The target is a bacterial response regulatory domain-containing protein.

Target sequence: MEKALSTGIERILFVDDEMLLVTLGKQMLEPLGYEVTTRTSSIEALELFKAHPNRFDLVMTDMTMPNLPGDELALKIAEIRPGIPVILCTGFSHKITEEKAKEMGINAFLLKPILKGVMAETVRRVLDEKD

Starting antibody Fv, numbered sequentially along each chain: VH: QVQLQQSGPGLVKPSGTLSLTCAVSGASSRSNVYWSWVRQSPGRGLEWIGGIRSDGDTYYSPSLKSRVTMSVDQPKNQFSLHLTSVTAADTAVYYCARRYAKNVYWGQGTLVTVSS VL: DIQLTQSPSSLSVSVGDRVTITCRASQAIYILLAWYQQKPGKAPKLLLYAASRLQSGVPSRFSGSGSGTDFTLTISSLQPEDFATYYCQHQKPKGFFGGGTKVEIK

Here is the predicted structure of the unmutated complex.
Amino acid sequence: MEKALSTGIERILFVDDEMLLVTLGKQMLEPLGYEVTTRTSSIEALELFKAHPNRFDLVMTDMTMPNLPGDELALKIAEIRPGIPVILCTGFSHKITEEKAKEMGINAFLLKPILKGVMAETVRRVLDEKD
Amino acid sequence: QVQLQQSGPGLVKPSGTLSLTCAVSGASSRSNVYWSWVRQSPGRGLEWIGGIRSDGDTYYSPSLKSRVTMSVDQPKNQFSLHLTSVTAADTAVYYCARRYAKNVYWGQGTLVTVSS
Amino acid sequence: DIQLTQSPSSLSVSVGDRVTITCRASQAIYILLAWYQQKPGKAPKLLLYAASRLQSGVPSRFSGSGSGTDFTLTISSLQPEDFATYYCQHQKPKGFFGGGTKVEIK
């Protein structure tokens, strides 16, 4: 029997410049109950967030994107809404210390390729820990 | 531990406004809470009326959307329902509910009768 | 919007019977379905969430299955305290209920 995955009702902004990856992220998260909004442009994601700074409960962003990388996007989002949880998706298993991540407003990392179970667990943990 | 206590008038005149309040005690502070109202007419099933997230984002049943509003008073840990232009069809037991992730807690229920 | 159709609307059963109640969603809802038990004059009591996960304190004779559109609540051996009305609910902010299934003594 498939292991039961953590579920929720939170609203997630999922940002990755690759259309396939935002589609996969949405397909992994929506079955768990989350409301998922996707953007393939970090600049458009930031503009959406500026327009609606309270619409989202979690931001998940790819690290490497044109124009505005995910770590810089996270910083700008944290300036608008301090304390919003941010998960950074990266192909690298190292490079940012826990101390540096906290300075940048990053609550967790997901190593690509993102496994459904790891994503579900990380999302629930980050959301539960913010309070 | 977590308890939801409902209050409000049990009798409302036709064309008036039904107003109920739900207060929460014993709950841990959480930012992603969803409150909802559910009603049950005599001898009938449960009907979801609507709900509101902690940030004020609302969801209303299409059949009641034109007559319903909900609000959250975070300092008072209170969540309210207002249903306007009531008729006898709105006579029901009204329940509030509070959800965080998979956990849900229910109020005791309030019978509201719409009668002249 | 999701509609949930429960069947049957009522059952006449005896203590010890195996009871099966179904809930069908108008479109796929994955595993996002809860089951509630309600006795007269009482608030609904959560039995199962995420289609098959048993709520703490609920007896193991209750079980649930399904994903997508078709879901089942099973009571393996009905006890006297299980005579009640059962409802399914979509586990989303728009938490529509099924029409209910009244389980009555034969």
């Amino acid at each position: 029997m498939e292991k039961a995955l953590s579920t929720g009702i939170e609203r997630i902004l999922f940002v990755d410049d690759e259309m396939l990856l935002v589609t996969l992220g949405k397909q992994m998260l929506e079955p768990l109950g989350y409301e998922v909004t996707t953007r393939t442009s970090s600049i458009e994601a930031l503009e959406l967030f500026k327009a609606h700074p309270n619409r989202f409960d979690l931001v998940m962003t790819d690290m490497t994107m044109p124009n505005l990388p995910g770590d810089e996007l996270a910083l700008k989002i944290a300036e608008i809404r301090p304390g919003i949880p941010v998960i950074l998706c990266t192909g690298f298993s190292h490079k940012i210390t826990e101390e540096k991540a906290k300075e940048m407003g990053i609550n967790a990392f997901l190593l690509k390729p993102i496994l459904k179970g790891v994503m579900a667990e990380t999302v629930r943990r980050v959301l539960d820990e913010k309070d | 531990q977590v308890q939801l206590q409902q209050s409000g008038p049990g009798l409302v005149k036709p064309s008036g406004t039904l107003s109920l309040t739900c207060a929460v005690s014993g709950a841990s502070s959480r930012s992603n809470v969803y409150w909802s109202w559910v009603r049950q007419s005599p001898g009938r099933g449960l009907e979801w009326i609507g709900g509101i997230r902690s940030d004020g984002d609302t969801y209303y049943s299409p059949s009641l959307k034109s007559r319903v509003t909900m609000s959250v008073d975070q300092p008072k840990n209170q969540f309210s329902l207002h249903l306007t232009s009531v008729t006898a069809a709105d006579t029901a037991v009204y329940y509030c509910a509070r959800r965080y992730a998979k956990n849900v807690y229910w109020g005791q229920g309030t019978l509201v009768t719409v009668s002249s | 919007d999701i509609q949930l159709t429960q069947s049957p609307s009522s059952l006449s059963v005896s203590v010890g019977d195996r009871v099966t109640i179904t809930c069908r969603a108008s479109q796929a809802i994955y595993i996002l379905l809860a089951w509630y038990q309600q006795k007269p004059g009482k608030a609904p009591k959560l039995l199962l969430y995420a289609a098959s996960r048993l709520q703490s304190g609920v007896p193991s004779r209750f079980s649930g299955s399904g994903s997508g559109t078709d879901f089942t609540l099973t009571i393996s051996s009905l006890q006297p305290e299980d005579f009640a009305t059962y409802y399914c609910q979509h586990q989303k902010p728009k938490g529509f209920f099924g029409g209910g299934t009244k389980v009555e003594i034969k």

All structures and outcomes here are inferred from computed models, and none is measured.

Q: Would ordering N to H at heavy position 32 with Y to V at light position 30 give me a better predicted binder than the starting design?

A: No, a far worse predicted binder. Heavy N32, in CDR-H1, hydrogen-bonds to target E10 and rests against target D57, while light Y30, in CDR-L1, lies on target E30 and P31. The variant has no reliable modelled pose, so its contacts are unknown. Histidine may crowd the acidic patch, or valine may be too short to replace the ring. The starting design remains the parent, the best so far, on which the next round builds.

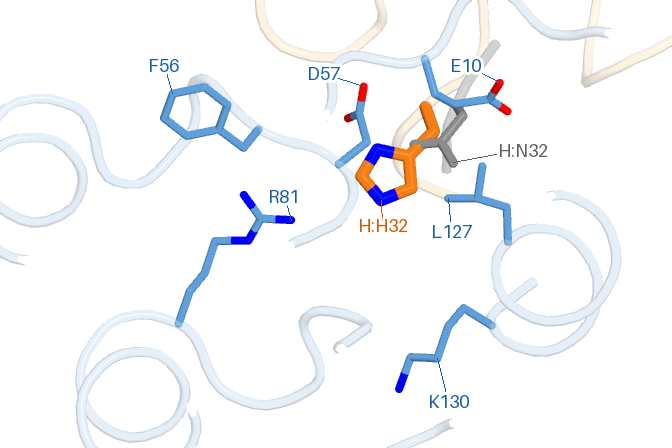
N to H at heavy position 32 near target E10, D57 and K130, with the old side chain gray, the new one orange and target residues blue. These views use one predicted model apiece and draw its polar contacts as dashes; some don't hold up in repeat predictions, and the text doesn't count them.

Q: Does the variant with N to D at heavy position 32 and A to S at heavy position 101 gain or lose predicted affinity against the parent?

A: It gains predicted affinity. In CDR-H3, A101 only grazes target T7 and R124, whereas serine adds a hydroxyl that hydrogen-bonds to target D128, a bond heavy Y100 now gives up. Heavy D32 loses the asparagine's bond to target E10 and just brushes target D57 and K130. Elsewhere, heavy S31 bonds to target R81 and heavy D55 forms a salt bridge with target R55. The serine's bond is a plausible reason, though neither swap is tested alone. Both enter the parent.

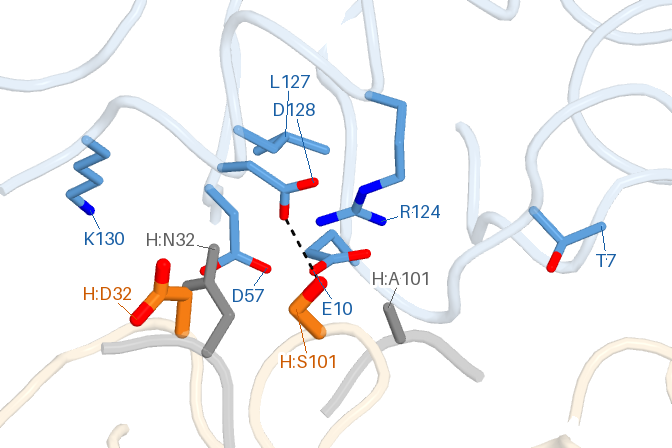
N to D at heavy position 32 and A to S at heavy position 101, with target E10, D57, R124 and D128.

Q: Evaluate D to T at heavy position 32 with S to M at heavy position 101: is the predicted binder better, worse or equivalent?

A: A far worse predicted binder. Methionine leans on target D128 but cannot replace the serine's hydrogen bond, leaving a greasy side chain against a carboxylate, which probably costs something. Threonine, like the aspartate before it, makes little contact, only skimming target D57. Light Y30 also comes away from target L5. The parent stays.

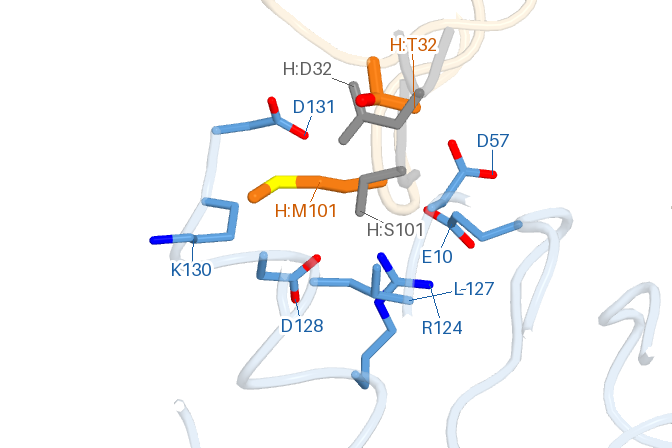
D to T at heavy position 32 and S to M at heavy position 101, with target D57, D128 and K130.

Q: Can the variant with R to T at heavy position 53 and R to K at heavy position 99 out-bind the parent in the model?

A: No, it is predicted to fall far short. Heavy R53, in CDR-H2, hydrogen-bonds to the backbone of target I9, forms a salt bridge with target E35 and lies against target R11 despite their like charges. Heavy R99, in CDR-H3, presses on target I9. The model cannot place the variant with confidence. Lysine keeps its charge while threonine has neither arginine's charge nor its reach, making position 53 the likelier culprit. Both arginines stay.

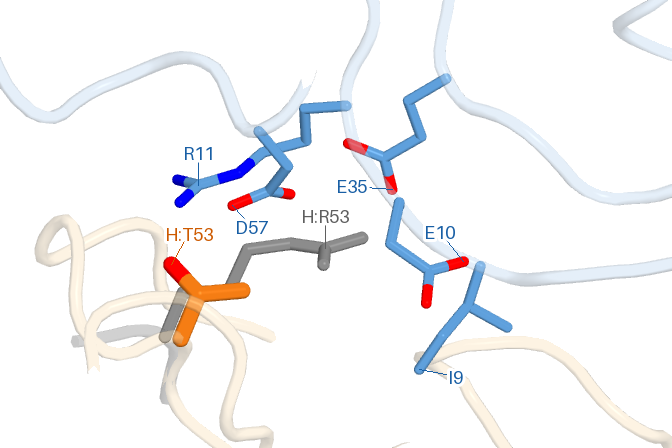
R to T at heavy position 53, laid onto the parent's pose, with target I9, R11 and E35.

Q: Would ordering Y to E at heavy position 34 with P to Q at light position 93 give me a better predicted binder?

A: No, a much worse one by prediction. Heavy Y34 in CDR-H1 and light P93 in CDR-L3 both sit against target I9, and without them no dependable pose emerges. A charged and a polar side chain are probably poor company for an isoleucine, and losing proline may also loosen the loop. Neither swap is kept.

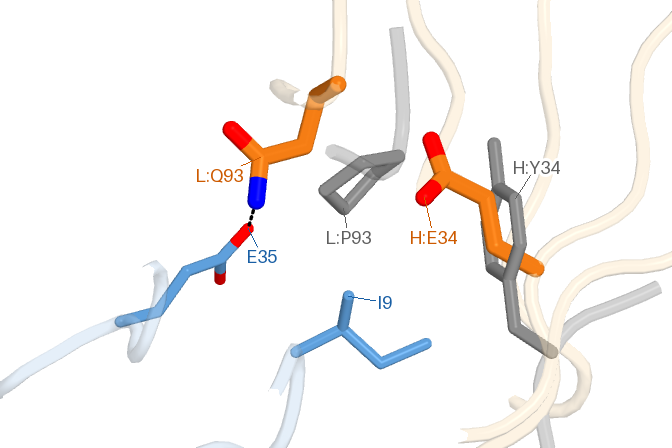
P to Q at light position 93 and Y to E at heavy position 34, with target I9 and E35.

Q: Explain whether S to N at heavy position 101 with L to I at light position 32 raises or lowers predicted affinity.

A: Predicted affinity drops sharply. Heavy N101 keeps the hydrogen bond to target D128 and adds one to target R124, so that bonding alone does not secure a good result. In CDR-L1, light L32 covers target T7, L32 and G33, but isoleucine, which branches nearer the backbone, misses G33. The heavy chain's links to target R81 and R55 also go. Poorer shape fit may contribute, but the contacts hardly explain so large a drop. The parent stands.

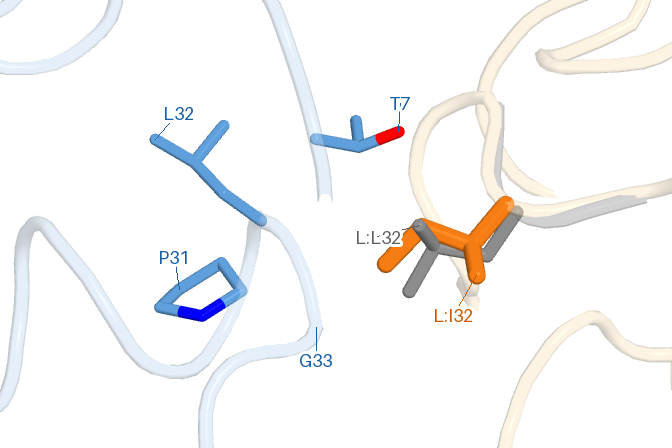
L to I at light position 32, with target T7, L32 and G33.

Q: How does D to E at heavy position 57 with S to P at heavy position 101 rate: better, worse or equivalent?

A: A worse predicted binder. In CDR-H2, heavy E57 escapes the aspartate's like-charge approach to target E35 but only grazes target R55. Proline has no donor for target D128 and merely skims target I9, E10 and R124. Heavy K102 picks up a salt bridge to D128, but heavy Y34 leaves I9. The lost serine bond and looser packing may outweigh these gains. Both swaps are dropped.

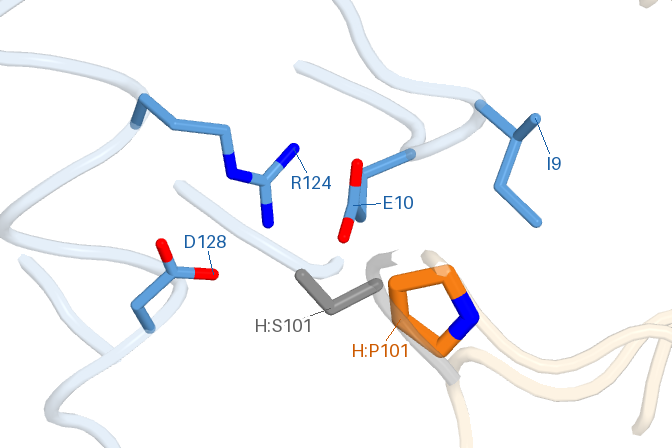
S to P at heavy position 101, with target I9, E10, R124 and D128.

Q: Is the variant with R to Y at heavy position 53 and K to M at light position 92 expected to out-bind the parent?

A: No, it is expected to trail badly. Tyrosine is large but cannot reproduce heavy R53's salt bridge to target E35. Methionine resembles the nonpolar stem of light K92, which rests on target G33 from CDR-L3, but lacks its charge. The variant's placement is too uncertain to read contacts from, though suspicion again falls on losing R53. The parent is unchanged.

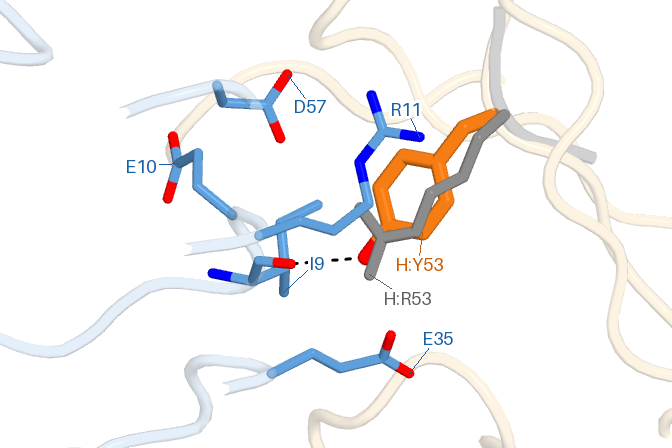
R to Y at heavy position 53, with target I9, R11 and E35.

Q: Would ordering R to G at heavy position 53 with D to G at heavy position 55 improve predicted binding?

A: No, predicted binding is far worse. Heavy D55 forms salt bridges with target R11 and R55 and touches target N54, so the swaps strip CDR-H2 of side chains serving both acidic and basic partners. Glycines may also make the loop floppier. No trustworthy pose results, and the parent stays.

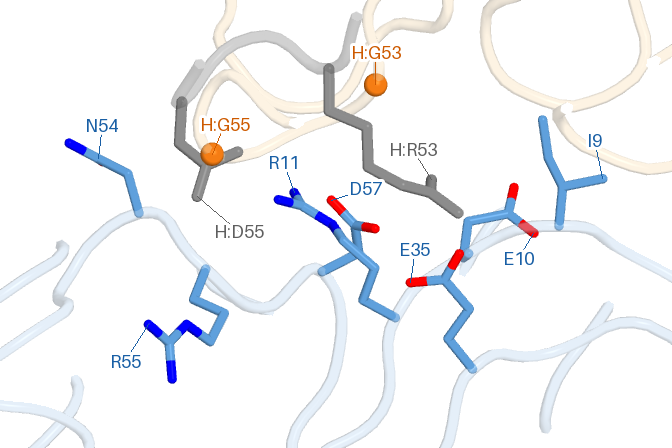
R to G at heavy position 53 and D to G at heavy position 55, with target R11, E35, N54 and R55.

Q: With S to R at heavy position 31 and L to R at light position 32, is predicted affinity gained or lost?

A: Much predicted affinity is lost. Heavy S31, in CDR-H1, hydrogen-bonds to target R81 and K130, where an arginine would face like charges. The other arginine would bring bulk and charge to the snug contact light L32 makes with target T7, L32 and G33. Either could do the damage, but the model finds no convincing pose to check. Neither is carried forward.

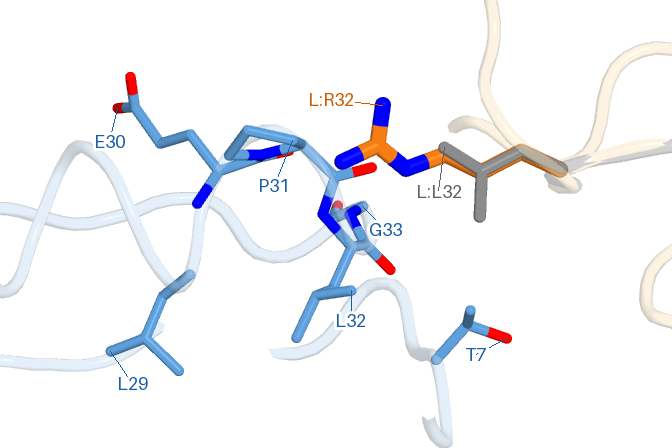
L to R at light position 32, laid onto the parent's pose, with target T7, L32 and G33.

Q: Evaluate D to Y at heavy position 55 with K to P at light position 92: better, worse or equivalent?

A: Worse, by prediction. Heavy Y55 still touches target N54 but forfeits the salt bridges to target R11 and R55. Light P92 gives up the lysine's contact with target G33 and only brushes target I9. Heavy Y34 also leaves I9, and heavy S101 loses target D128. A new salt bridge from heavy R30 to target D131 apparently cannot compensate. The parent stays.

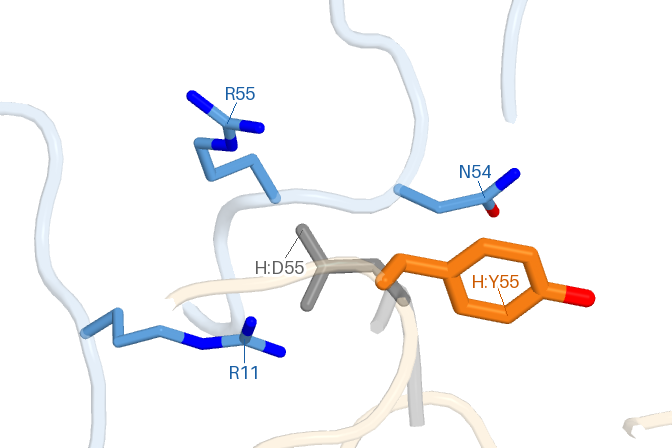
D to Y at heavy position 55, with target R11, N54 and R55.

Q: Can D to G at heavy position 32 with Y to F at heavy position 100 produce a variant that out-binds the parent?

A: Yes, the model predicts it can. In CDR-H3, Y100 only skims target L127, D128 and K130, while phenylalanine settles against D128. Glycine makes little contact but removes a negative charge near target E10 and D57, which may help. Heavy R30 gains a hydrogen bond to the backbone of target L127, and heavy D57 a salt bridge to target R11. The links to target R81 and R55 vanish, so they appear dispensable. Credit cannot be divided, and both swaps join the parent.

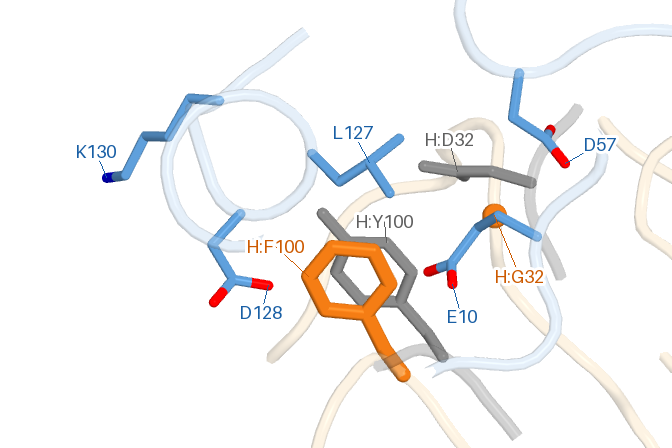
Y to F at heavy position 100 and D to G at heavy position 32, with target E10, D57, L127 and D128.

Q: Would ordering Y to L at heavy position 34 with W to Y at heavy position 35 give me a better predicted binder than I have now?

A: Yes, a better predicted binder. Leucine keeps the tyrosine's contact with target I9, and its nonpolar side chain should suit an isoleucine. Neither residue at position 35, also in CDR-H1, steadily touches the target, so any effect there is presumably indirect. Heavy Y59 now rests on target E35 and light K92 on target G33, while hydrogen bonds to target R11 and R124 are lost. These shifts do not clearly explain the gain. Both swaps pass into the parent.

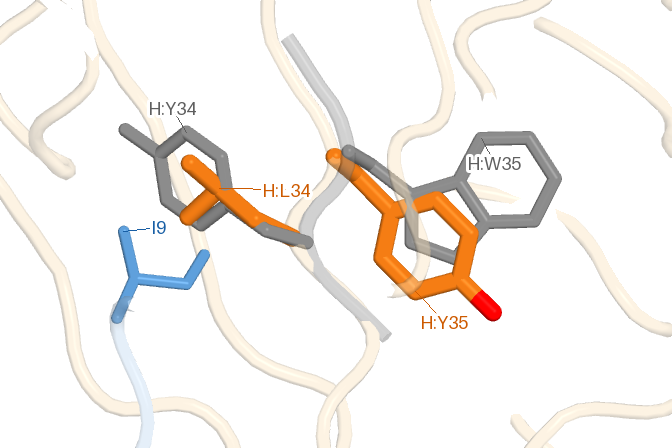
Y to L at heavy position 34 and W to Y at heavy position 35, with target I9.

Q: Does G to S at heavy position 32 with F to H at heavy position 100 gain or lose predicted affinity?

A: It loses predicted affinity. Serine presses on target E10, which glycine only grazes. Histidine brushes target L127 and D128, much as phenylalanine does in this parent. Heavy S31 regains target R81, but heavy R30 loses its hydrogen bonds to the backbone of target L127 and E129, perhaps because the added side chain shifts CDR-H1. The parent stays.

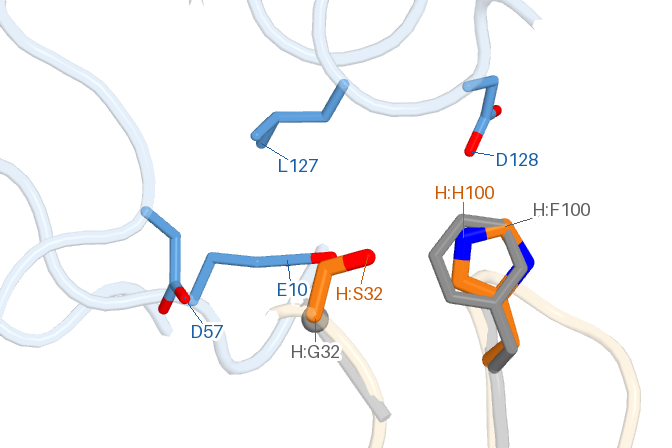
G to S at heavy position 32 and F to H at heavy position 100, with target E10, D57, L127 and D128.

The best design comes from round 13 and is predicted to bind far better than the start, with a confidently modelled interface. It carries heavy G32, L34, Y35, F100 and S101, and the original light chain.

Final sequence: VH: QVQLQQSGPGLVKPSGTLSLTCAVSGASSRSGVLYSWVRQSPGRGLEWIGGIRSDGDTYYSPSLKSRVTMSVDQPKNQFSLHLTSVTAADTAVYYCARRFSKNVYWGQGTLVTVSS VL: DIQLTQSPSSLSVSVGDRVTITCRASQAIYILLAWYQQKPGKAPKLLLYAASRLQSGVPSRFSGSGSGTDFTLTISSLQPEDFATYYCQHQKPKGFFGGGTKVEIK

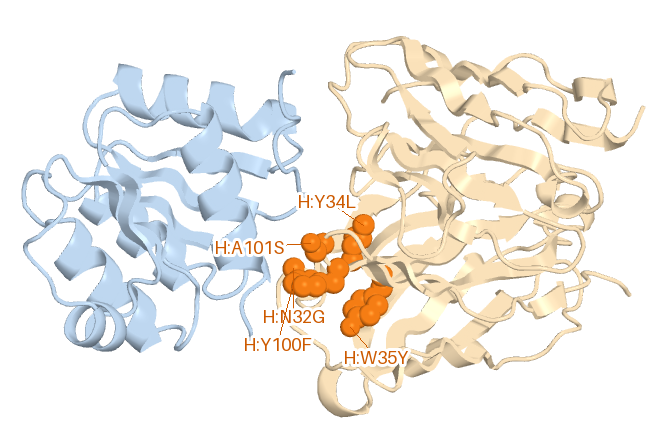
The final complex, with the target pale blue, the binder pale orange and side chains that differ from the start as orange spheres.

Every round changes two residues, so preferences at single positions remain inferences. The predictions favor nonpolar packing around target I9, supplied by heavy L34, light P93 and heavy R99. Beside it, they favor arginine at heavy 53 for target E35 and the I9 backbone, aspartates at heavy 55 and 57 for target R11, and heavy Y59 bonding to E35. At the target's C-terminal end, they favor a small hydrogen-bond donor at heavy 101 for D128, phenylalanine at heavy 100, and heavy R30 reaching the backbone, with glycine at heavy 32. On the light chain, they favor keeping Y30, L32 and K92 against the patch formed by target T7, L32 and G33.

The predictions argue against replacing heavy R53, removing the charge at heavy 55, putting polar side chains at heavy 34 and light 93, placing arginines at heavy 31 and light 32, and enlarging heavy 101 beyond serine.